Designing a minibinder against an MPN domain-containing protein

The target was an MPN domain-containing protein from unclassified Chloroflexota.

Target sequence: MPDPIRAEIVAHARAEAPKEACGLIAGRDGAPVRVVRCANAHPAPVTRYVIDSREQLRAFRDMEAKGEELVAIYHSHPVTQPYPSPTDRAEAHYPEAYYVLVSLRDATPDVRAYRVLDGWVREVELA

Starting binder sequence: GPKRKVNQLIMETDFTDKEAAEAAGFFSRFTRKWLLKQGVKDKNIFFDVVYKDGQLTVDVLVQ

A model of the two together, with the target as the first chain:
Amino acid sequence: MPDPIRAEIVAHARAEAPKEACGLIAGRDGAPVRVVRCANAHPAPVTRYVIDSREQLRAFRDMEAKGEELVAIYHSHPVTQPYPSPTDRAEAHYPEAYYVLVSLRDATPDVRAYRVLDGWVREVELA
Amino acid sequence: GPKRKVNQLIMETDFTDKEAAEAAGFFSRFTRKWLLKQGVKDKNIFFDVVYKDGQLTVDVLVQ
């Protein structure tokens, strides 16, 4: 993961804490190029997230207009480990995307990436 | 052989029918590219789209 992309999602996570931050990472030819910060529309945003559907649609329109594609969906865990919760796994509908977790549990932010398919989780390396 | 569901988008939303079709289109194009990269033949990739009662569902099927 490029340093500017990592820095932006960490900054977003810090700005929203103790609420979970969320958003999308757009790319070109599979390489991350742009963060799309999204609002967490969940009624219980400290422990859950949902990206507003119209915001998601606008982001997809913008990606297509720029010749970009969805690379990753990210969200933050302000107080817990950087691992998808059972709910995160059940609601992961884009198996072709990376799921990126930003944990602020420790003083040094911990950013991890996963593939999530049918409730299965596999950690992957993003450079 | 029979079609198998390999993925599903579920989205709770207040979209118009046009917006739902557009969203389903983006998901379908994105998923097709991924499946082609995984070696699935284009002729064996299918999408079933249902939008009802504020729920958009896109089933991804491979034969």
């Amino acid at each position: 993961m490029p340093d500017p992309i990592r820095a932006e999602i960490v900054a977003h996570a810090r700005a929203e804490a103790p609420k979970e931050a969320c958003g999308l990472i757009a790319g070109r030819d599979g390489a991350p190029v742009r963060v799309v910060r999204c609002a967490n529309a969940h009624p219980a945003p400290v422990t859950r997230y949902v990206i507003d559907s119209r915001e998601q649609l606008r982001a997809f329109r913008d990606m297509e207009a720029k010749g970009e594609e969805l690379v990753a969906i990210y969200h933050s865990h302000p107080v817990t480990q950087p691992y998808p919760s059972p709910t995160d796994r059940a609601e992961a509908h884009y198996p072709e995307a990376y799921y990126v977790l930003v944990s602020l549990r420790d003083a040094t932010p911990d950013v991890r990436a996963y593939r999530v398919l049918d409730g299965w989780v596999r950690e992957v390396e993003l450079a | 052989g029979p079609k198998r569901k390999v993925n599903q988008l579920i989205m709770e939303t207040d979209f118009t029918d046009k917006e739902a079709a557009e969203a389903a289109g983006f998901f379908s194009r994105f998923t097709r590219k991924w499946l082609l990269k995984q070696g699935v033949k284009d002729k064996n990739i299918f999408f079933d789209v249902v939008y009802k009662d504020g729920q958009l569902t896109v089933d991804v099927l491979v034969q």

All structures and outcomes described here were predicted by computation, and none was checked by experiment.

1. The first mutant changed A to F at position 23, in the binder's helix, and outperformed the starting design in silico. The alanine had only grazed target L57, whereas the phenylalanine lay against Q56, L57 and F60 on a target helix. The ring probably filled a hydrophobic space that a methyl group could not. Binder T13 also gained a hydrogen bond to target S53. This mutant became the parent sequence, the best design so far and the basis for further edits.

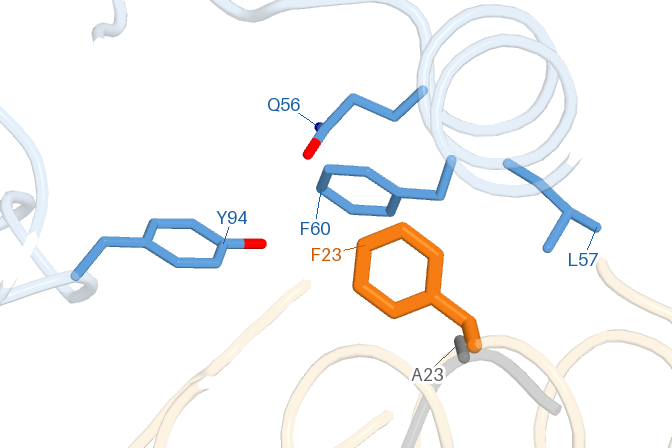
A to F at position 23, with the old side chain in gray, the new one in orange, and target Q56, L57, F60 and Y94 in blue. Here and below, any dashes link polar atoms that lie close in one sampled model; the discussion ignores those that don't recur across predictions.

2. With F to Y at position 26, also in the helix, the mutant roughly matched the parent sequence. Tyrosine kept the ring's contacts with target L57, F60, R61 and E64 and added a hydrogen bond to E64. Such a bond may gain little when water can satisfy both partners equally well. The edit was not kept.

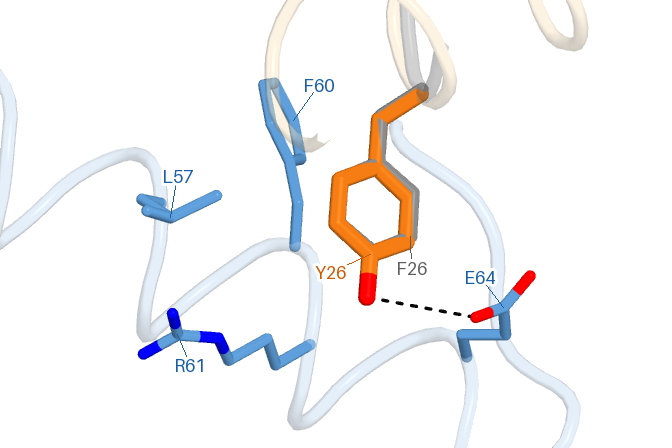
F to Y at position 26, beside target L57, F60, R61 and E64.

3. Two edits came together, T to V at position 31 and K to E at position 43, and the pair outperformed the parent sequence in silico. In the helix, T31 had been in slight contact with target E96, while valine settled against target P95, a suitable nonpolar partner. Loop position 43 had no lasting target contact before or after. Binder K37 also gained a salt bridge to target E96. Neither edit could be credited alone, and both were carried forward.

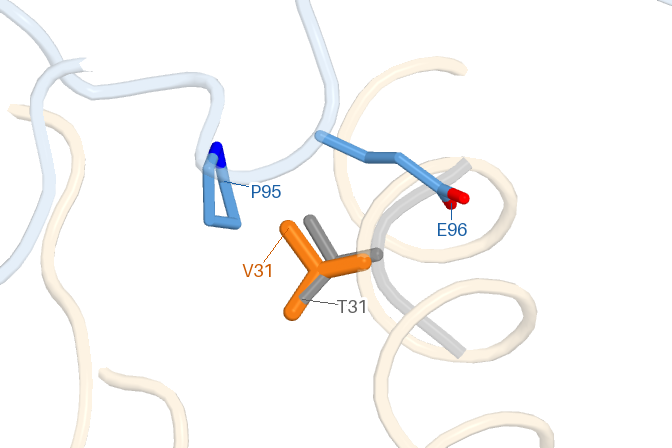
T to V at position 31, near target P95 and E96.

4. Changing I to V at position 10, in the binder's first strand, left the mutant about level with the parent sequence. Isoleucine had brushed target H93, and valine formed a backbone hydrogen bond to it. That bond brought no evident advantage, and isoleucine stayed.

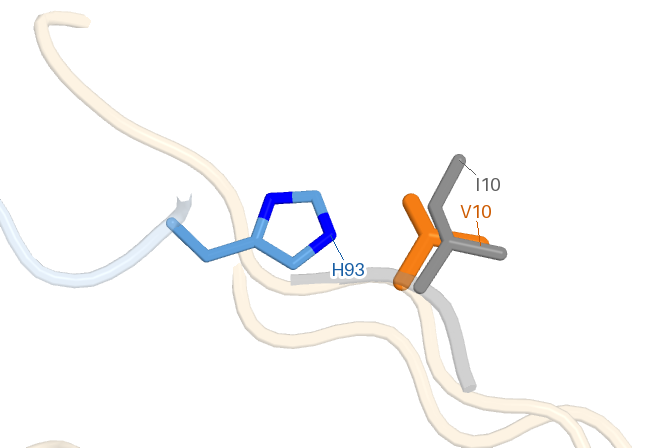
I to V at position 10, next to target H93.

5. The mutant with N to L at position 7, in the same strand, underperformed the parent sequence in silico by a wide margin. Asparagine had lightly touched target H93 and P95, while leucine rested against P95 alone. These contacts did not explain so large a loss, although the site may have needed a polar group. The edit was discarded.

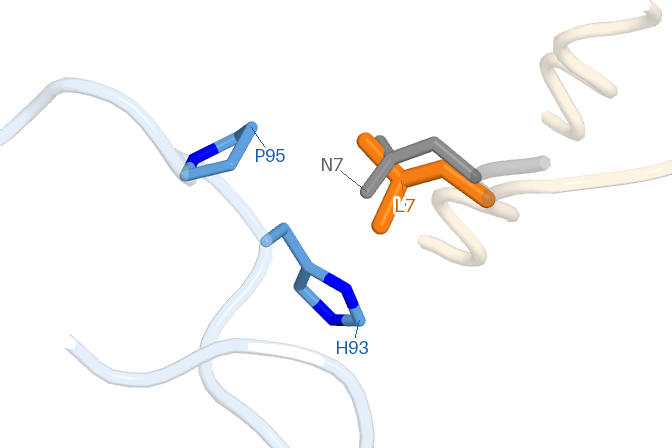
N to L at position 7, with target H93 and P95.

6. Next came F to I at position 26, which outperformed the parent sequence in silico. Isoleucine gave up the ring's contact with target L57 but kept F60, R61 and E64. Elsewhere, binder L9, I10 and F30 gained contacts with target Y94, H93 and F60, respectively. Binder M11 and E12 lost their contacts with target S53, and binder E22 fitted less closely against target R61. The smaller, branched side chain may have let the neighbouring hydrophobic residues seat better. This mutant became the parent sequence.

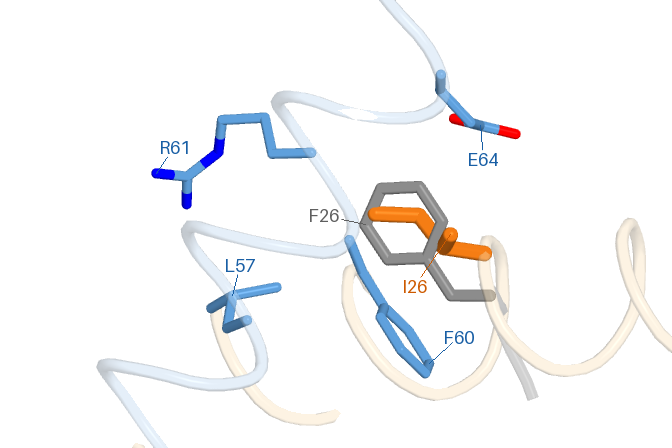
F to I at position 26, beside target L57, F60, R61 and E64.

7. In the first strand, L to T at position 9 underperformed the parent sequence in silico. Leucine had lain against H93 and Y94 in a target loop. Threonine kept the H93 contact and hydrogen-bonded to that residue's backbone, but lost Y94, and the side chain of binder I10 also came away from H93. The new bond apparently could not replace leucine's nonpolar reach, even with added contacts from binder E22 and F27. Leucine was retained.

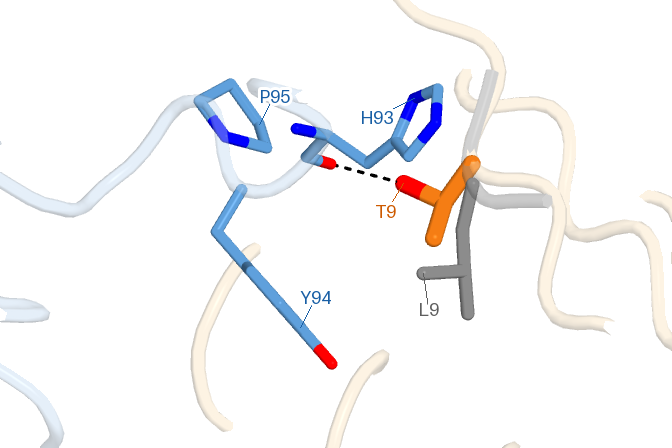
L to T at position 9, with target H93, Y94 and P95.

8. A double mutant in the helix, E to N at position 22 and I to H at position 26, greatly underperformed the parent sequence in silico. E22 had contacted target L57 and formed a salt bridge with R61, but the shorter, neutral asparagine scarcely reached either. Of isoleucine's target partners F60, R61 and E64, histidine kept only F60. Lost charge pairing and poorer packing could both have contributed, and neither edit was kept.

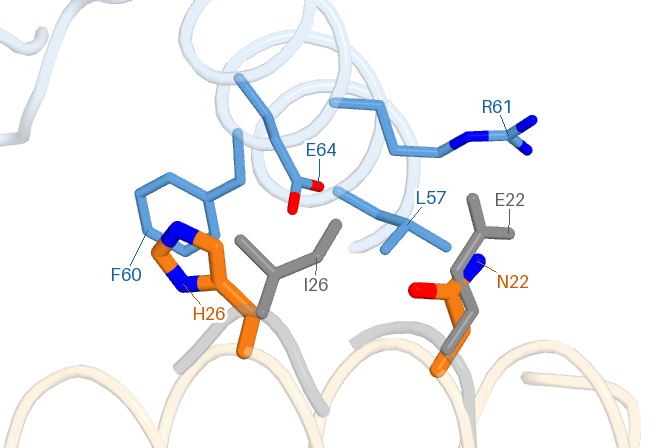
E to N at position 22 and I to H at position 26, with target L57, F60, R61 and E64.

9. After V to N at position 6, in the first strand, the mutant underperformed the parent sequence in silico. Valine had only skimmed target D118, and asparagine had no stable partner. Although binder F27 and F30 gained contacts, binder N7 lost its hydrogen bond to the target H93 backbone, and binder L9 and V31 lost contact with target H93 and P95, respectively. The cost was probably indirect, arising from how the strand sat. Valine stayed.

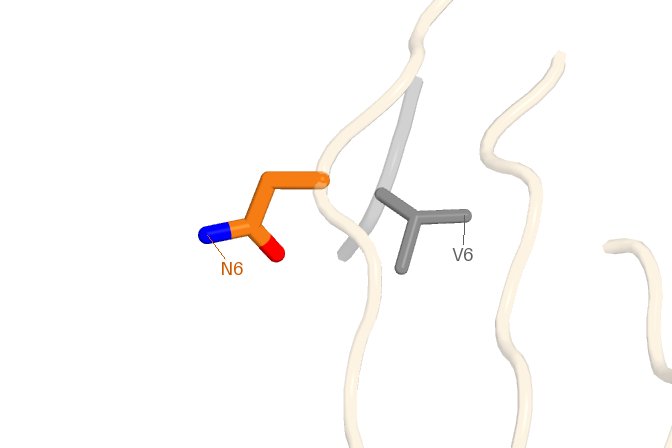
V to N at position 6, with no target residue close enough to be drawn.

10. Combining L to D at position 9 with E to D at position 19 gave a mutant that heavily underperformed the parent sequence in silico. In the strand, D9 kept target H93 but lost Y94. In the helix, D19 no longer lay against target R54, though it kept that salt bridge and the L57 contact and added a bridge to R61. A charge at leucine's nonpolar site was a plausible cause, but this mutant could not separate the edits. Both were dropped.

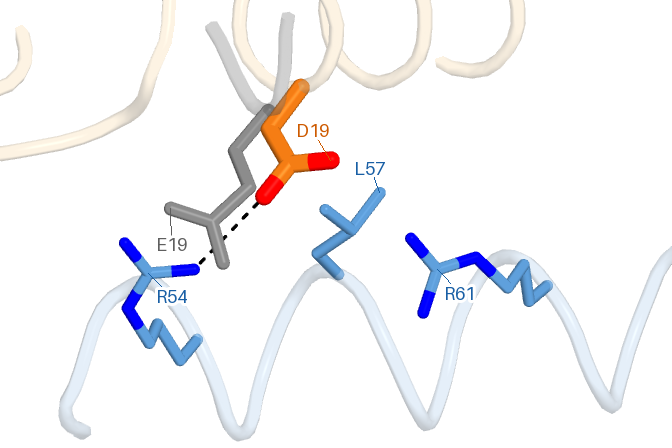
E to D at position 19, near target R54, L57 and R61.

11. The edit F to N at position 23 underperformed the parent sequence in silico, and the gap was large. Phenylalanine had covered target Q56, L57 and F60, whereas asparagine touched L57 and hydrogen-bonded to R61. The whole binder shifted, with its L9 leaving target H93 and Y94 for S53. Together with the earlier gain over alanine, this suggested that a large hydrophobic side chain here anchored the helix. F23 remained.

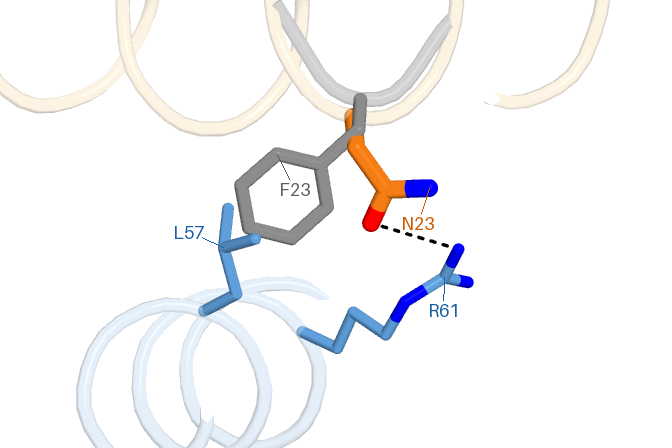
F to N at position 23, with the old binder laid onto the new pose, beside target L57 and R61.

12. With N to V at position 7, the mutant strongly underperformed the parent sequence in silico. In this parent sequence, N7 hydrogen-bonded to the backbone of target H93 and contacted P95. Valine kept only the P95 contact, and binder Q8 lost its backbone hydrogen bond to H93 as well. Since leucine had also fared badly, the asparagine amide probably helped hold the strand against the target loop. The edit was rejected.

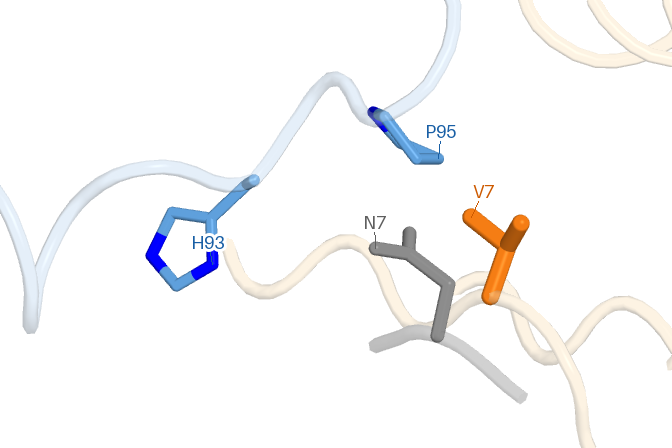
N to V at position 7, with target H93 and P95.

13. The pair I to Q at position 10 and E to D at position 19 performed about on a par with the parent sequence. Glutamine kept the backbone hydrogen bond to target H93 without isoleucine's side-chain contact. D19 still touched target L57 but lost R54, salt bridge included. Unless the edits offset each other, that bridge was dispensable, and D9 was the likelier source of the loss in mutant 10. Neither edit was adopted.

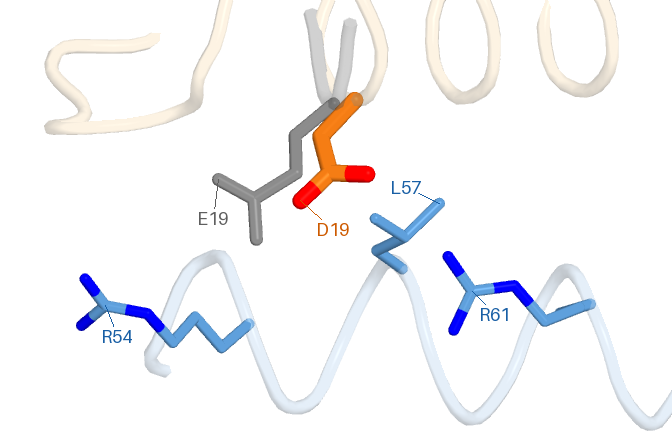
E to D at position 19, shown with target R54, L57 and R61.

14. Little changed with I to E at position 10, which roughly tied with the parent sequence. Again the backbone hydrogen bond to target H93 survived while the side-chain contact went, and binder M11 regained contact with target S53. The tolerance of valine, glutamine and glutamate suggested that this position worked mainly through its backbone. The parent sequence was unchanged.

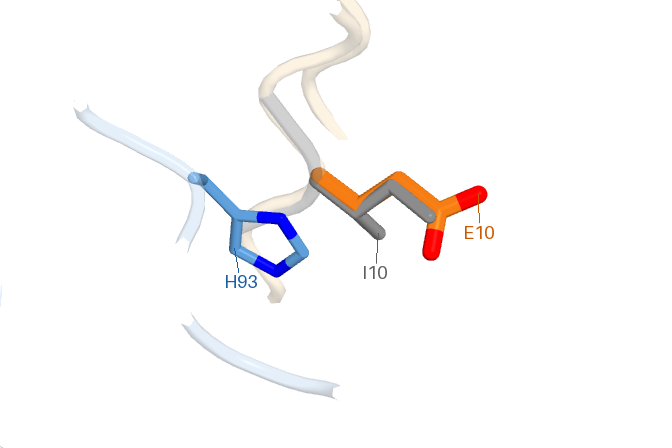
I to E at position 10, next to target H93.

15. Two loop edits, T to K at position 13 and F to Q at position 15, together underperformed the parent sequence in silico by a large margin. Lysine lost threonine's hydrogen bond to target S53 and found no steady partner. F15 had rested against target S53, R54 and L57, but glutamine made only glancing contact with the first two. Binder I10 also lost its backbone bond to target H93. Either edit could have loosened this end of the interface, and both were discarded.

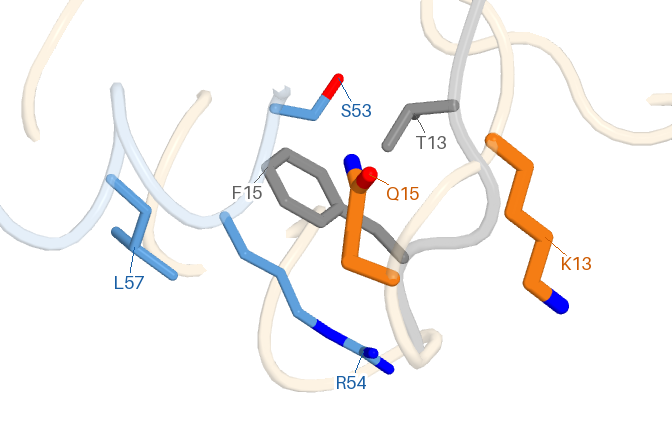
T to K at position 13 and F to Q at position 15, with target S53, R54 and L57.

16. The mutant carrying F to W at position 30, in the helix, underperformed the parent sequence in silico. Tryptophan kept the contacts with target F60, M63, E64 and L70 and added E69. However, binder K37 lost its salt bridge to E69, and binder I26 and I10 lost side-chain contact with target R61 and H93, respectively. The larger ring may have crowded a site that phenylalanine already filled. It was not kept.

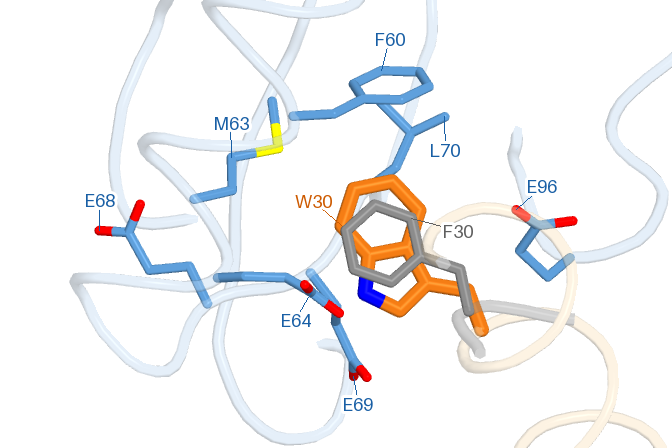
F to W at position 30, among target F60, M63, E64, E68, E69, L70 and E96.

The best design overall was mutant 6, which far outperformed the starting design in silico and had a confidently predicted interface. It carried A to F at position 23, F to I at position 26, T to V at position 31 and K to E at position 43.

Final binder sequence: GPKRKVNQLIMETDFTDKEAAEFAGIFSRFVRKWLLKQGVKDENIFFDVVYKDGQLTVDVLVQ

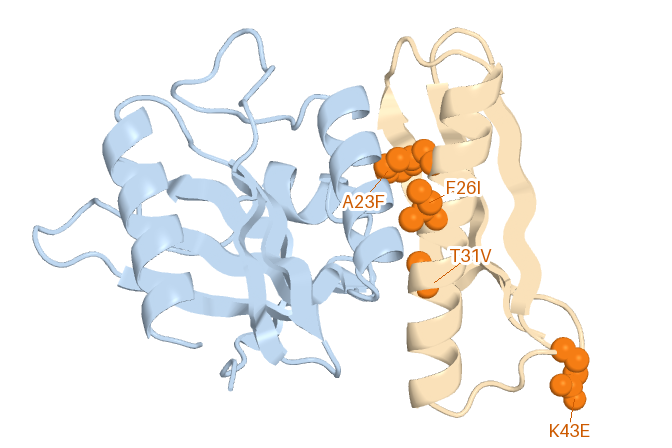
The final complex, with the target in pale blue, the binder in pale orange and the side chains that differ from the start as orange spheres.

For this target, the predictions favored a binder helix with a hydrophobic face fitted to the surface around target L57 and F60. That meant a large ring at position 23, isoleucine over an aromatic residue at 26, and phenylalanine over tryptophan at 30. Binder F27, V31 and W34 extended this face onto the target loop from Y94 to E96. Around it, binder D14, E19, E22, R29, K33 and K37 paired with opposite charges on the target, although their separate contributions were not established.

Along the binder's strand, the predictions favored a hydrogen-bonding asparagine at position 7 and nonpolar side chains at 6 and 9, while position 10 accepted varied chemistry. They also supported keeping T13 with F15, and E22 with I26, since replacing either pair was very costly. They disfavored nonpolar replacements at 7, small polar residues at 6, 9 or 23, and extra bulk at 30, even when the new side chain added a hydrogen bond or contact of its own.